Scientist: The target is a carboxypeptidase regulatory-like domain-containing protein, possibly just one domain of it: MKRAVAVLLTLSAPLLAGTAGAATVGVVRGTVAGDTALDTRIGVWAVSPFGQPLQQLADAPLQDGKFALTLPTAAPAERLQFAVGERTSWPGLVDFAGTSVPLRATELKFFLYRDSNGNGQRDEGEALREVRPSVGKGELFVVWAATPATVSGAGGYQADLQAGWNTLVVEVRRPVRVQPYSGANVDINLGR

The starting design is a 64-residue minibinder: SGAREKRYYRRRARRLEAAIRRLRRRIRAVPGNEAIDEEYKEIAEQIEELKEALQEAIYLEELA

The predicted pose of the binder on its target:
């Protein structure tokens, strides 16, 4: 009696569920237009809800104004994770309407800095210069999500987040366009 | 002086909320054509900046 073992055979199928989502692009490649010092690096920091840099998570050198920045893969520490809600200031999210589930997230911002000794870390006392990499008319937006969620806002804003790191391009237009980053070369212009 | 500092940031947060409400009214009134898209984007960026400032003011009020 009982073929209960046969019912448990379905447990092996979910192992491929990770292929259902779009592949996450793990490297941001780009060009910085403008003069930079030879020891300049580009890095990503986890930031507070008001853009204060809290922890450097990845970096890359500039070489002839070009870079290839490998994005972090590890989940950020809990102290870097913040609730997403009405006051969230993500690009294009002008009037928050809600999330499909309660959501905690970590936003990354991009910075240029000097690294005179070549260890990958910002020199003590060196300023961070925030930059906002673009893809055409869109802005690159990198966010970690604790759970899959949809974030909605006015103007047609809708970000469909997977659990883990999401790399998106946000174009502020009507309707707002939020799309996965395709790996296209990003541009950073230091003039403004 | 902690109480005075809290009042300062609370007042600042209220002003920022009011400014955000005004900008939201403006952005809803922007005509939906390509000639005006730069105004829409500029106001959206201003709202983003004010929302960051609001969050900072709230944080500093709590800390004071």
């Amino acid at each position: 009696m009982k073929r209960a073992v046969a019912v448990l055979l379905t447990l092996s199928a979910p192992l491929l569920a990770g292929t259902a989502g779009a592949a996450t692009v793990g490297v941001v490649r780009g060009t910085v237009a403008g003069d930079t010092a030879l020891d300049t690096r580009i890095g990503v920091w986890a930031v507070s809800p008001f853009g204060q840099p809290l922890q450097q998570l990845a970096d890359a050198p500039l070489q002839d104004g070009k870079f290839a920045l490998t994005l972090p893969t590890a989940a950020p520490a809990e102290r870097l994770q913040f609730a997403v809600g009405e006051r969230t200031s993500w690009p294009g999210l002008v009037d928050f309407a809600g999330t499909s589930v309660p959501l905690r997230a970590t936003e990354l911002k991009f910075f240029l800095y000097r690294d005179s000794n070549g260890n990958g870390q910002r020199d003590e006392g060196e300023a961070l210069r925030e930059v906002r990499p673009s893809v055409g008319k869109g802005e690159l937006f990198v966010v970690w999500a604790a759970t899959p969620a949809t974030v909605s806002g006015a103007g047609g804003y809708q970000a469909d987040l997977q659990a883990g790191w999401n790399t998106l391009v946000v174009e502020v237009r009507r309707p707002v366009r939020v799309q996965p980053y395709s790996g296209a070369n990003v541009d950073i212009n230091l003039g403004r | 002086s902690g109480a005075r500092e809290k009042r300062y940031y609370r007042r600042r947060a209220r002003r920022l909320e009011a400014a955000i409400r005004r900008l939201r009214r403006r952005i809803r009134a922007v005509p939906g054509n390509e000639a005006i898209d730069e105004e829409y984007k500029e106001i959206a960026e201003q709202i983003e900046e004010l929302k960051e400032a609001l969050q900072e003011a709230i944080y500093l009020e709590e800390l004071a």

Where do they meet?

Colleague: Mostly along the binder's second helix, which lies across target F50, R87, S89, V94 and V172 and forms salt bridges with target K109 and R132. The first helix reaches target V94 and D95, and the connecting loop hydrogen-bonds to target R174. All structures and binding effects here are computed, not measured.

Scientist: The first trial is E to I at position 56, in the second helix, where the glutamate rests against target F50. Is that a gain or a loss for binding?

Colleague: A large predicted loss. Isoleucine still touches F50, but binder L54 loses contact with target R87. A greasy side chain that branches close to the backbone may suit this helical position poorly.

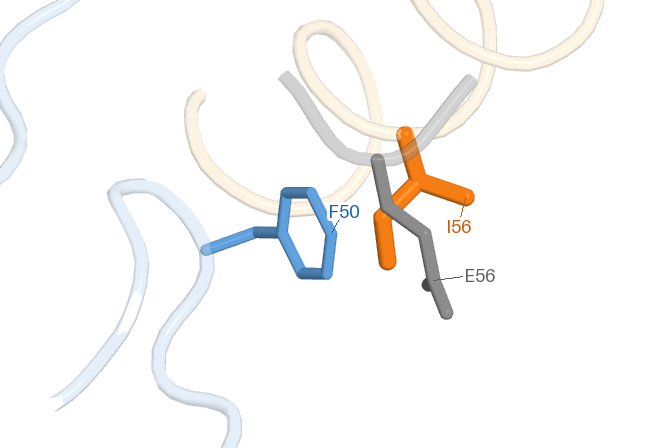
E to I at position 56, with the old side chain gray, the new one orange and target F50 blue. Dashes in these pictures mark polar contacts in a single prediction; the text counts only contacts that most of the models share.

Scientist: A to R at position 29 changes a first-helix residue with no lasting target contact. Is that bad news for binding?

Colleague: No, the prediction is neutral. Arginine finds no steady partner either, which probably explains why the added charge matters little.

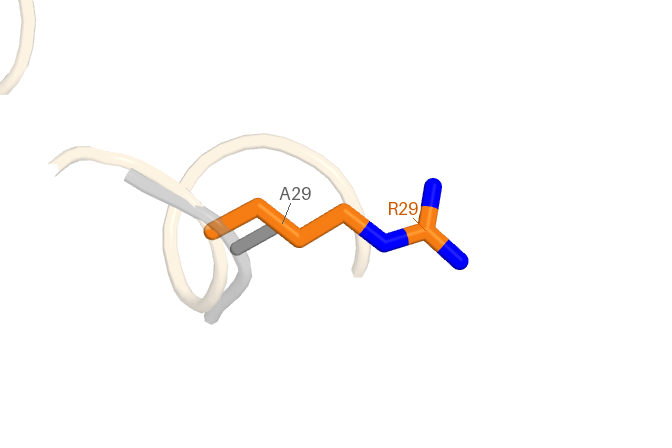
A to R at position 29, with no target residue near enough to draw.

Scientist: Back at the glutamate beside target F50, what's the outcome of E to Q at position 56?

Colleague: No meaningful shift in predicted binding. Glutamine keeps the F50 contact. It has glutamate's shape and also suits a helix, so the negative charge appears dispensable.

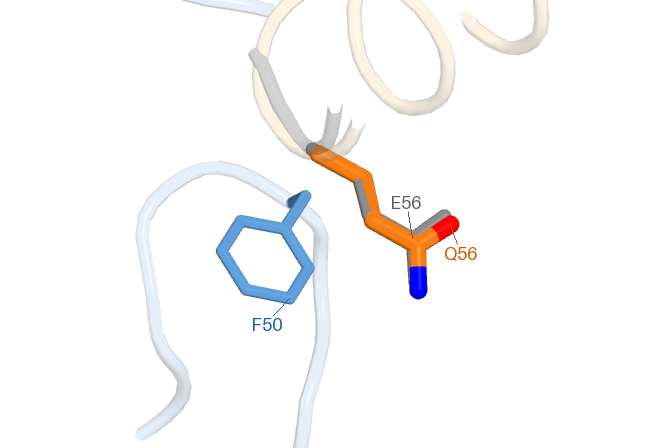
E to Q at position 56, beside target F50.

Scientist: One turn away, binder E52 touches target F50 and forms a salt bridge with target K109. Does E to A at position 52 bind more tightly or more loosely?

Colleague: Neither; it is predicted to bind about as well. Alanine still meets F50 but gives up the salt bridge, suggesting that this charge pair contributes little overall.

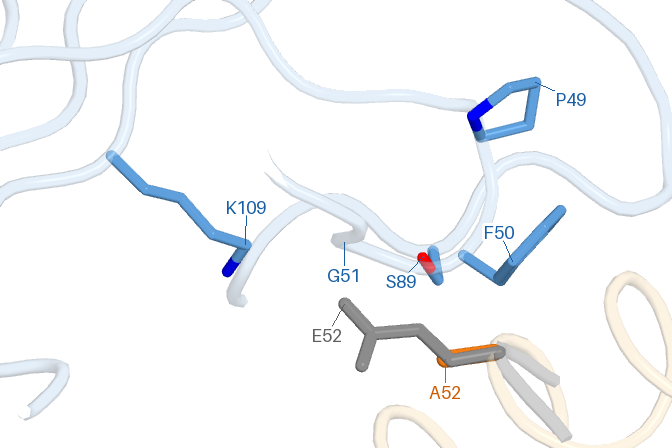
E to A at position 52, with target P49, F50, S89 and K109.

Scientist: Binder K51, in the second helix, lies against target R87 and S89 and hydrogen-bonds to the target backbone at T88 and L93. Is K to R at position 51 a gain or a loss?

Colleague: A predicted loss. Arginine keeps the R87 and S89 contacts but bonds to the backbone of target V94 instead. Binder I27 gains contact with V94, while binder R24 loses its hydrogen bond there. The larger side chain may be displacing a useful interaction.

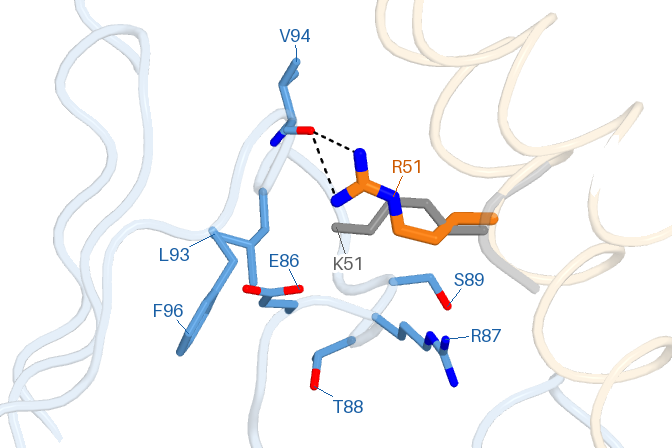
K to R at position 51, among target R87, T88, S89, L93 and V94.

Scientist: Is E to P at position 56, again replacing the glutamate against target F50, bad news?

Colleague: Yes, predicted binding suffers badly, and the binder cannot be placed reliably on the target. That leaves no contacts to interpret, but proline lacks the backbone hydrogen a helix needs and probably distorts this one.

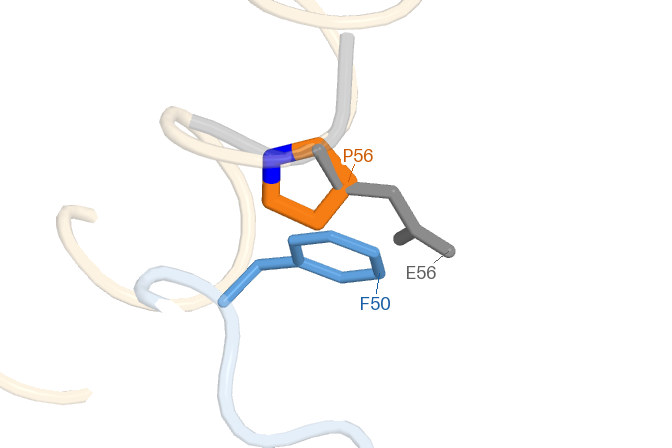
E to P at position 56, with target F50.

Scientist: What's the outcome of K to T at position 51? That replaces the lysine touching target R87 and S89 and bonding to T88 and L93.

Colleague: A predicted improvement, and this becomes the current lead. Threonine stays against R87 and S89 without either backbone hydrogen bond. Given the arginine result, a compact side chain may fit this target loop better, perhaps also avoiding a positive charge beside R87.

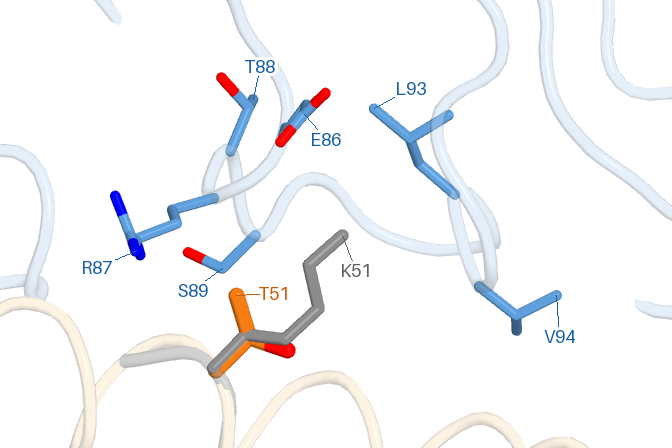
K to T at position 51, with target R87, T88, S89 and L93.

Scientist: The next trial combines N to G at position 33 with E to R at position 48. Binder N33, in the loop, grazes target R174. Binder E48, in the second helix, touches target S89 and P91, pairs with R132 and sits near the like-charged E139. Is binding tighter or looser than in the current lead?

Colleague: Tighter, by prediction, so both mutations carry forward. Binder R48 keeps the S89 and P91 contacts and pairs with target E139. It lies near the positive target R132, but binder E45 now forms a salt bridge with that residue. Binder G33 still only grazes R174. The rearranged charge pairs may help, as may glycine's flexibility, but neither mutation is tested alone.

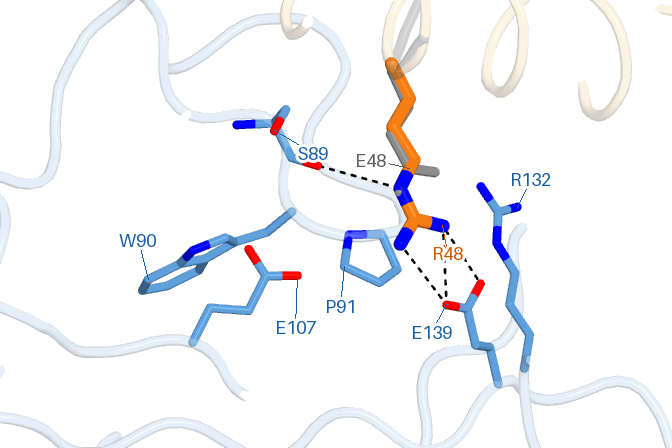
E to R at position 48, with target S89, P91, R132 and E139.

Scientist: Now take R to Q at position 24 with E to A at position 62. Binder R24, in the first helix, bonds to the backbone of target V94 and lies against target D95 in a salt bridge. Binder E62, in the second, has no regular partner. Gain or loss?

Colleague: A wash in the predictions. Glutamine retains the hydrogen bond and the D95 contact, and the alanine stays out of the interface. The salt bridge looks expendable, though one mutation could mask the other.

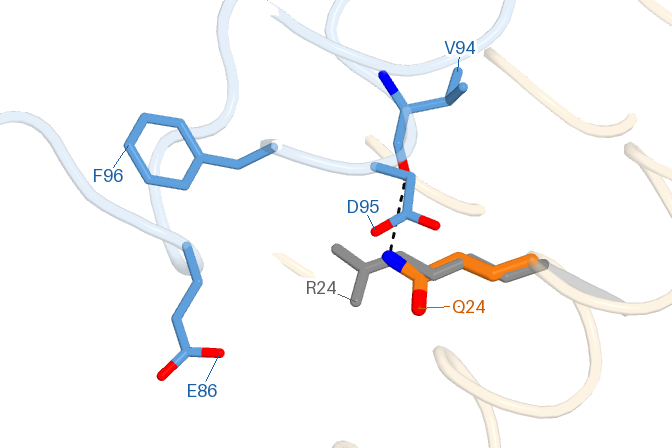
R to Q at position 24, with target E86, V94, D95 and F96.

Scientist: Binder I27, in the first helix, touches target V94, and binder E56 touches target F50. Is I to V at position 27, together with E to D at position 56, bad news?

Colleague: Yes, modelled binding suffers. Valine loses V94 and only brushes target R174, while aspartate still meets F50. The cause could be the lost hydrophobic contact, aspartate's weaker preference for helices, or both.

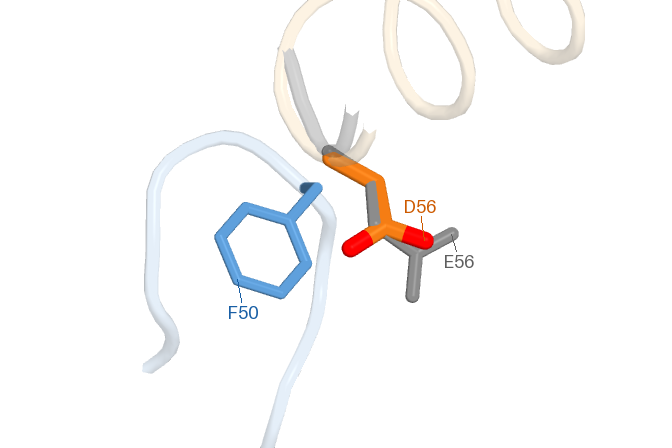
E to D at position 56, beside target F50.

Scientist: What's the outcome of P to L at position 31 with A to M at position 44? In the binder's loop, the P31 backbone bonds to target R174. In its second helix, A44 lightly contacts target V94 and V172.

Colleague: A large reduction in predicted binding. Leucine rests on R174 without the hydrogen bond, methionine presses against target G92, V94 and V172, and binder Y40 gains target R173. Binder R24 loses its bond to V94. Methionine may wedge the surfaces apart, or losing proline may reshape the loop; the trial cannot separate these.

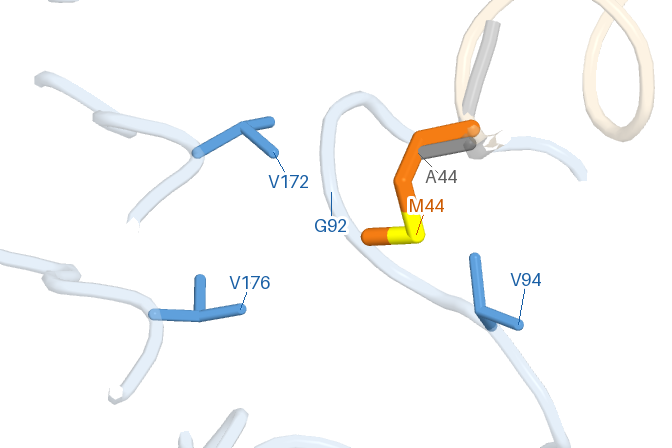
A to M at position 44, with target G92, V94, V172 and V176.

Scientist: Binder Q55, in the second helix, contacts target P49, F50 and R87 and bonds to the R87 backbone. Does Q to N at position 55 bind more tightly or more loosely?

Colleague: Neither; computed binding is about the same. Asparagine touches P49 and F50 and bonds to the backbones of P49 and R87, while binder E17 loses a salt bridge with R87. The gains and losses may cancel.

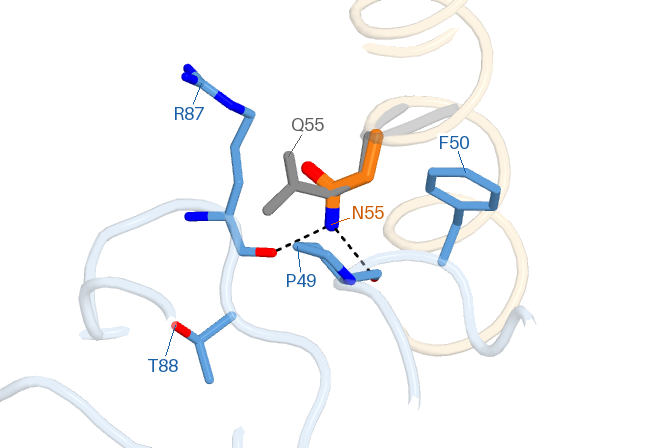
Q to N at position 55, with target P49, F50, R87 and T88.

Scientist: What about R to Q at position 24 alone, replacing the arginine that bonds to target V94 and pairs with D95? Gain or loss?

Colleague: Neither is predicted. Glutamine again keeps the backbone hydrogen bond and stays against D95. With no second mutation involved, this is better evidence that the salt bridge adds little.

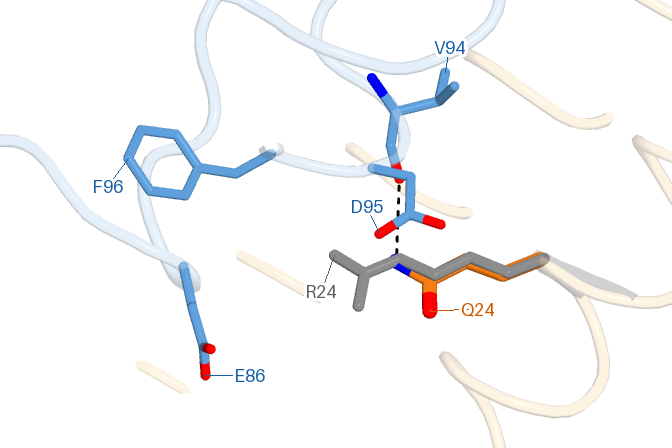
R to Q at position 24, near target V94 and D95.

Scientist: Binder R48 touches target S89 and P91 and pairs with E139, close to the like-charged R132. Is R to Y at position 48 bad news?

Colleague: No, it's neutral for predicted binding. Tyrosine lies against target S89, W90, P91 and R132 and hydrogen-bonds to target K109. Its broader contact may make up for the lost salt bridge. The current lead keeps arginine.

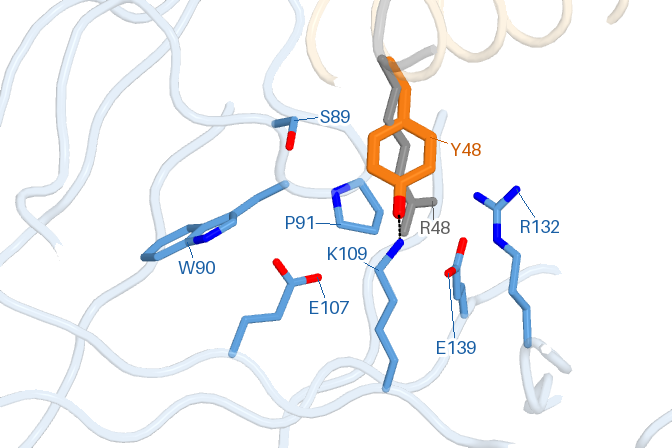
R to Y at position 48, with target S89, W90, P91, K109, R132 and E139.

Scientist: Next door, binder I47 sits against target V94. What's the outcome of I to Y at position 47?

Colleague: A predicted reduction. Tyrosine keeps that contact and adds a hydrogen bond to the backbone of target D95, but binder R24 loses its bond to V94. The ring may crowd the spot where both helices meet this target loop.

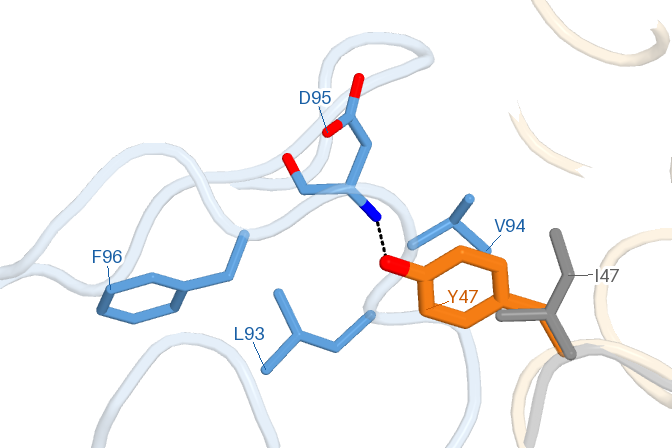
I to Y at position 47, with target L93, V94, D95 and F96.

Scientist: Binder E17, in the first helix, forms a salt bridge with target R87. Does E to S at position 17 bind more tightly or more loosely than the current lead?

Colleague: It is expected to bind about as well. Serine makes no lasting contact, and a salt bridge between binder D37 and target R174 also disappears. Neither pair seems essential, perhaps because water can satisfy those charges.

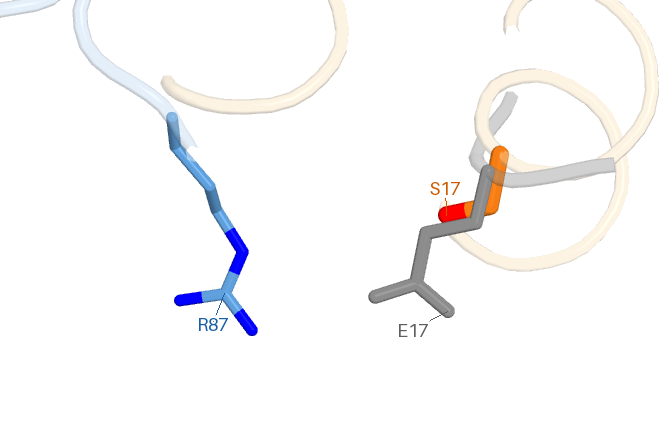
E to S at position 17, with target R87.

Scientist: G to S at position 32 changes a loop residue that skims target R174. Gain or loss?

Colleague: A predicted wash. Serine makes the same faint contact, so the loop apparently tolerates a small side chain here without benefiting.

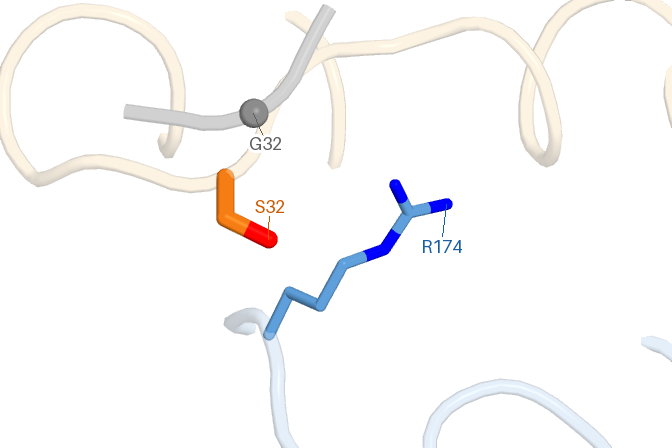
G to S at position 32, beside target R174.

Scientist: Binder I36, early in the second helix, has no consistent contact with the target. Is I to A at position 36 bad news?

Colleague: No, good news: predicted binding rises, and the mutation is kept. Alanine has no steady contact either, but other residues rearrange. The backbone of binder I27 now bonds to target R174, while that of binder P31 lets go. Binder D37 moves its salt bridge from target R174 to R173, and binder K41 leaves target V172. The smaller side chain may let the loop and helices settle differently, though direct contacts don't explain the gain.

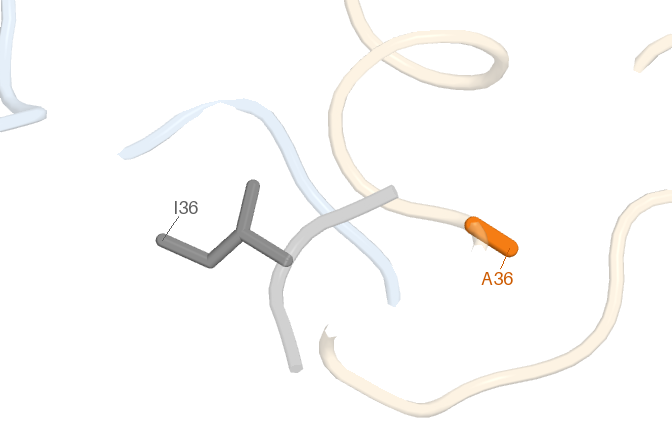
I to A at position 36, with the old binder laid onto the new pose and no target residue near enough to draw.

Scientist: Which design is best overall?

Colleague: The one carrying N to G at position 33, I to A at position 36, E to R at position 48 and K to T at position 51. It is predicted to bind far better than the start, with a confidently modelled interface: SGAREKRYYRRRARRLEAAIRRLRRRIRAVPGGEAADEEYKEIAEQIRELTEALQEAIYLEELA

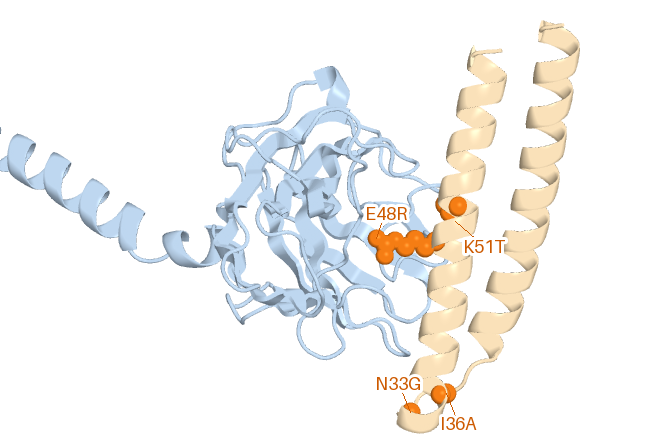
The final complex, with the target pale blue, the binder pale orange and side chains that differ from the start as orange spheres.

Scientist: So what does this target want from a binder?

Colleague: The predictions favor a helix laid along its loops, with a compact threonine at binder position 51 against target R87 and S89. Position 48 accepts arginine pairing with target E139 or tyrosine spreading over P91 and its neighbors. Around target F50, position 56 does best with a long, polar, helix-friendly glutamate or glutamine, while 55 accepts either amide and 52 tolerates alanine.

At target V94, the favored design has isoleucines at binder positions 27 and 47 and a hydrogen-bond donor, arginine or glutamine, at 24. Alanine at 36 seems to help indirectly. Binder Y40 covers target V172 to R174, binder L54 and I58 meet R87, and binder Y59 meets F50, though these positions go untested.

The predictions argue against isoleucine or proline at 56 and against extra bulk near target V94. Arginine at 51, tyrosine at 47, and methionine at 44 paired with leucine at 31 all lose binder R24's hydrogen bond and fare worse. Preserving that close fit appears to matter more than keeping every salt bridge.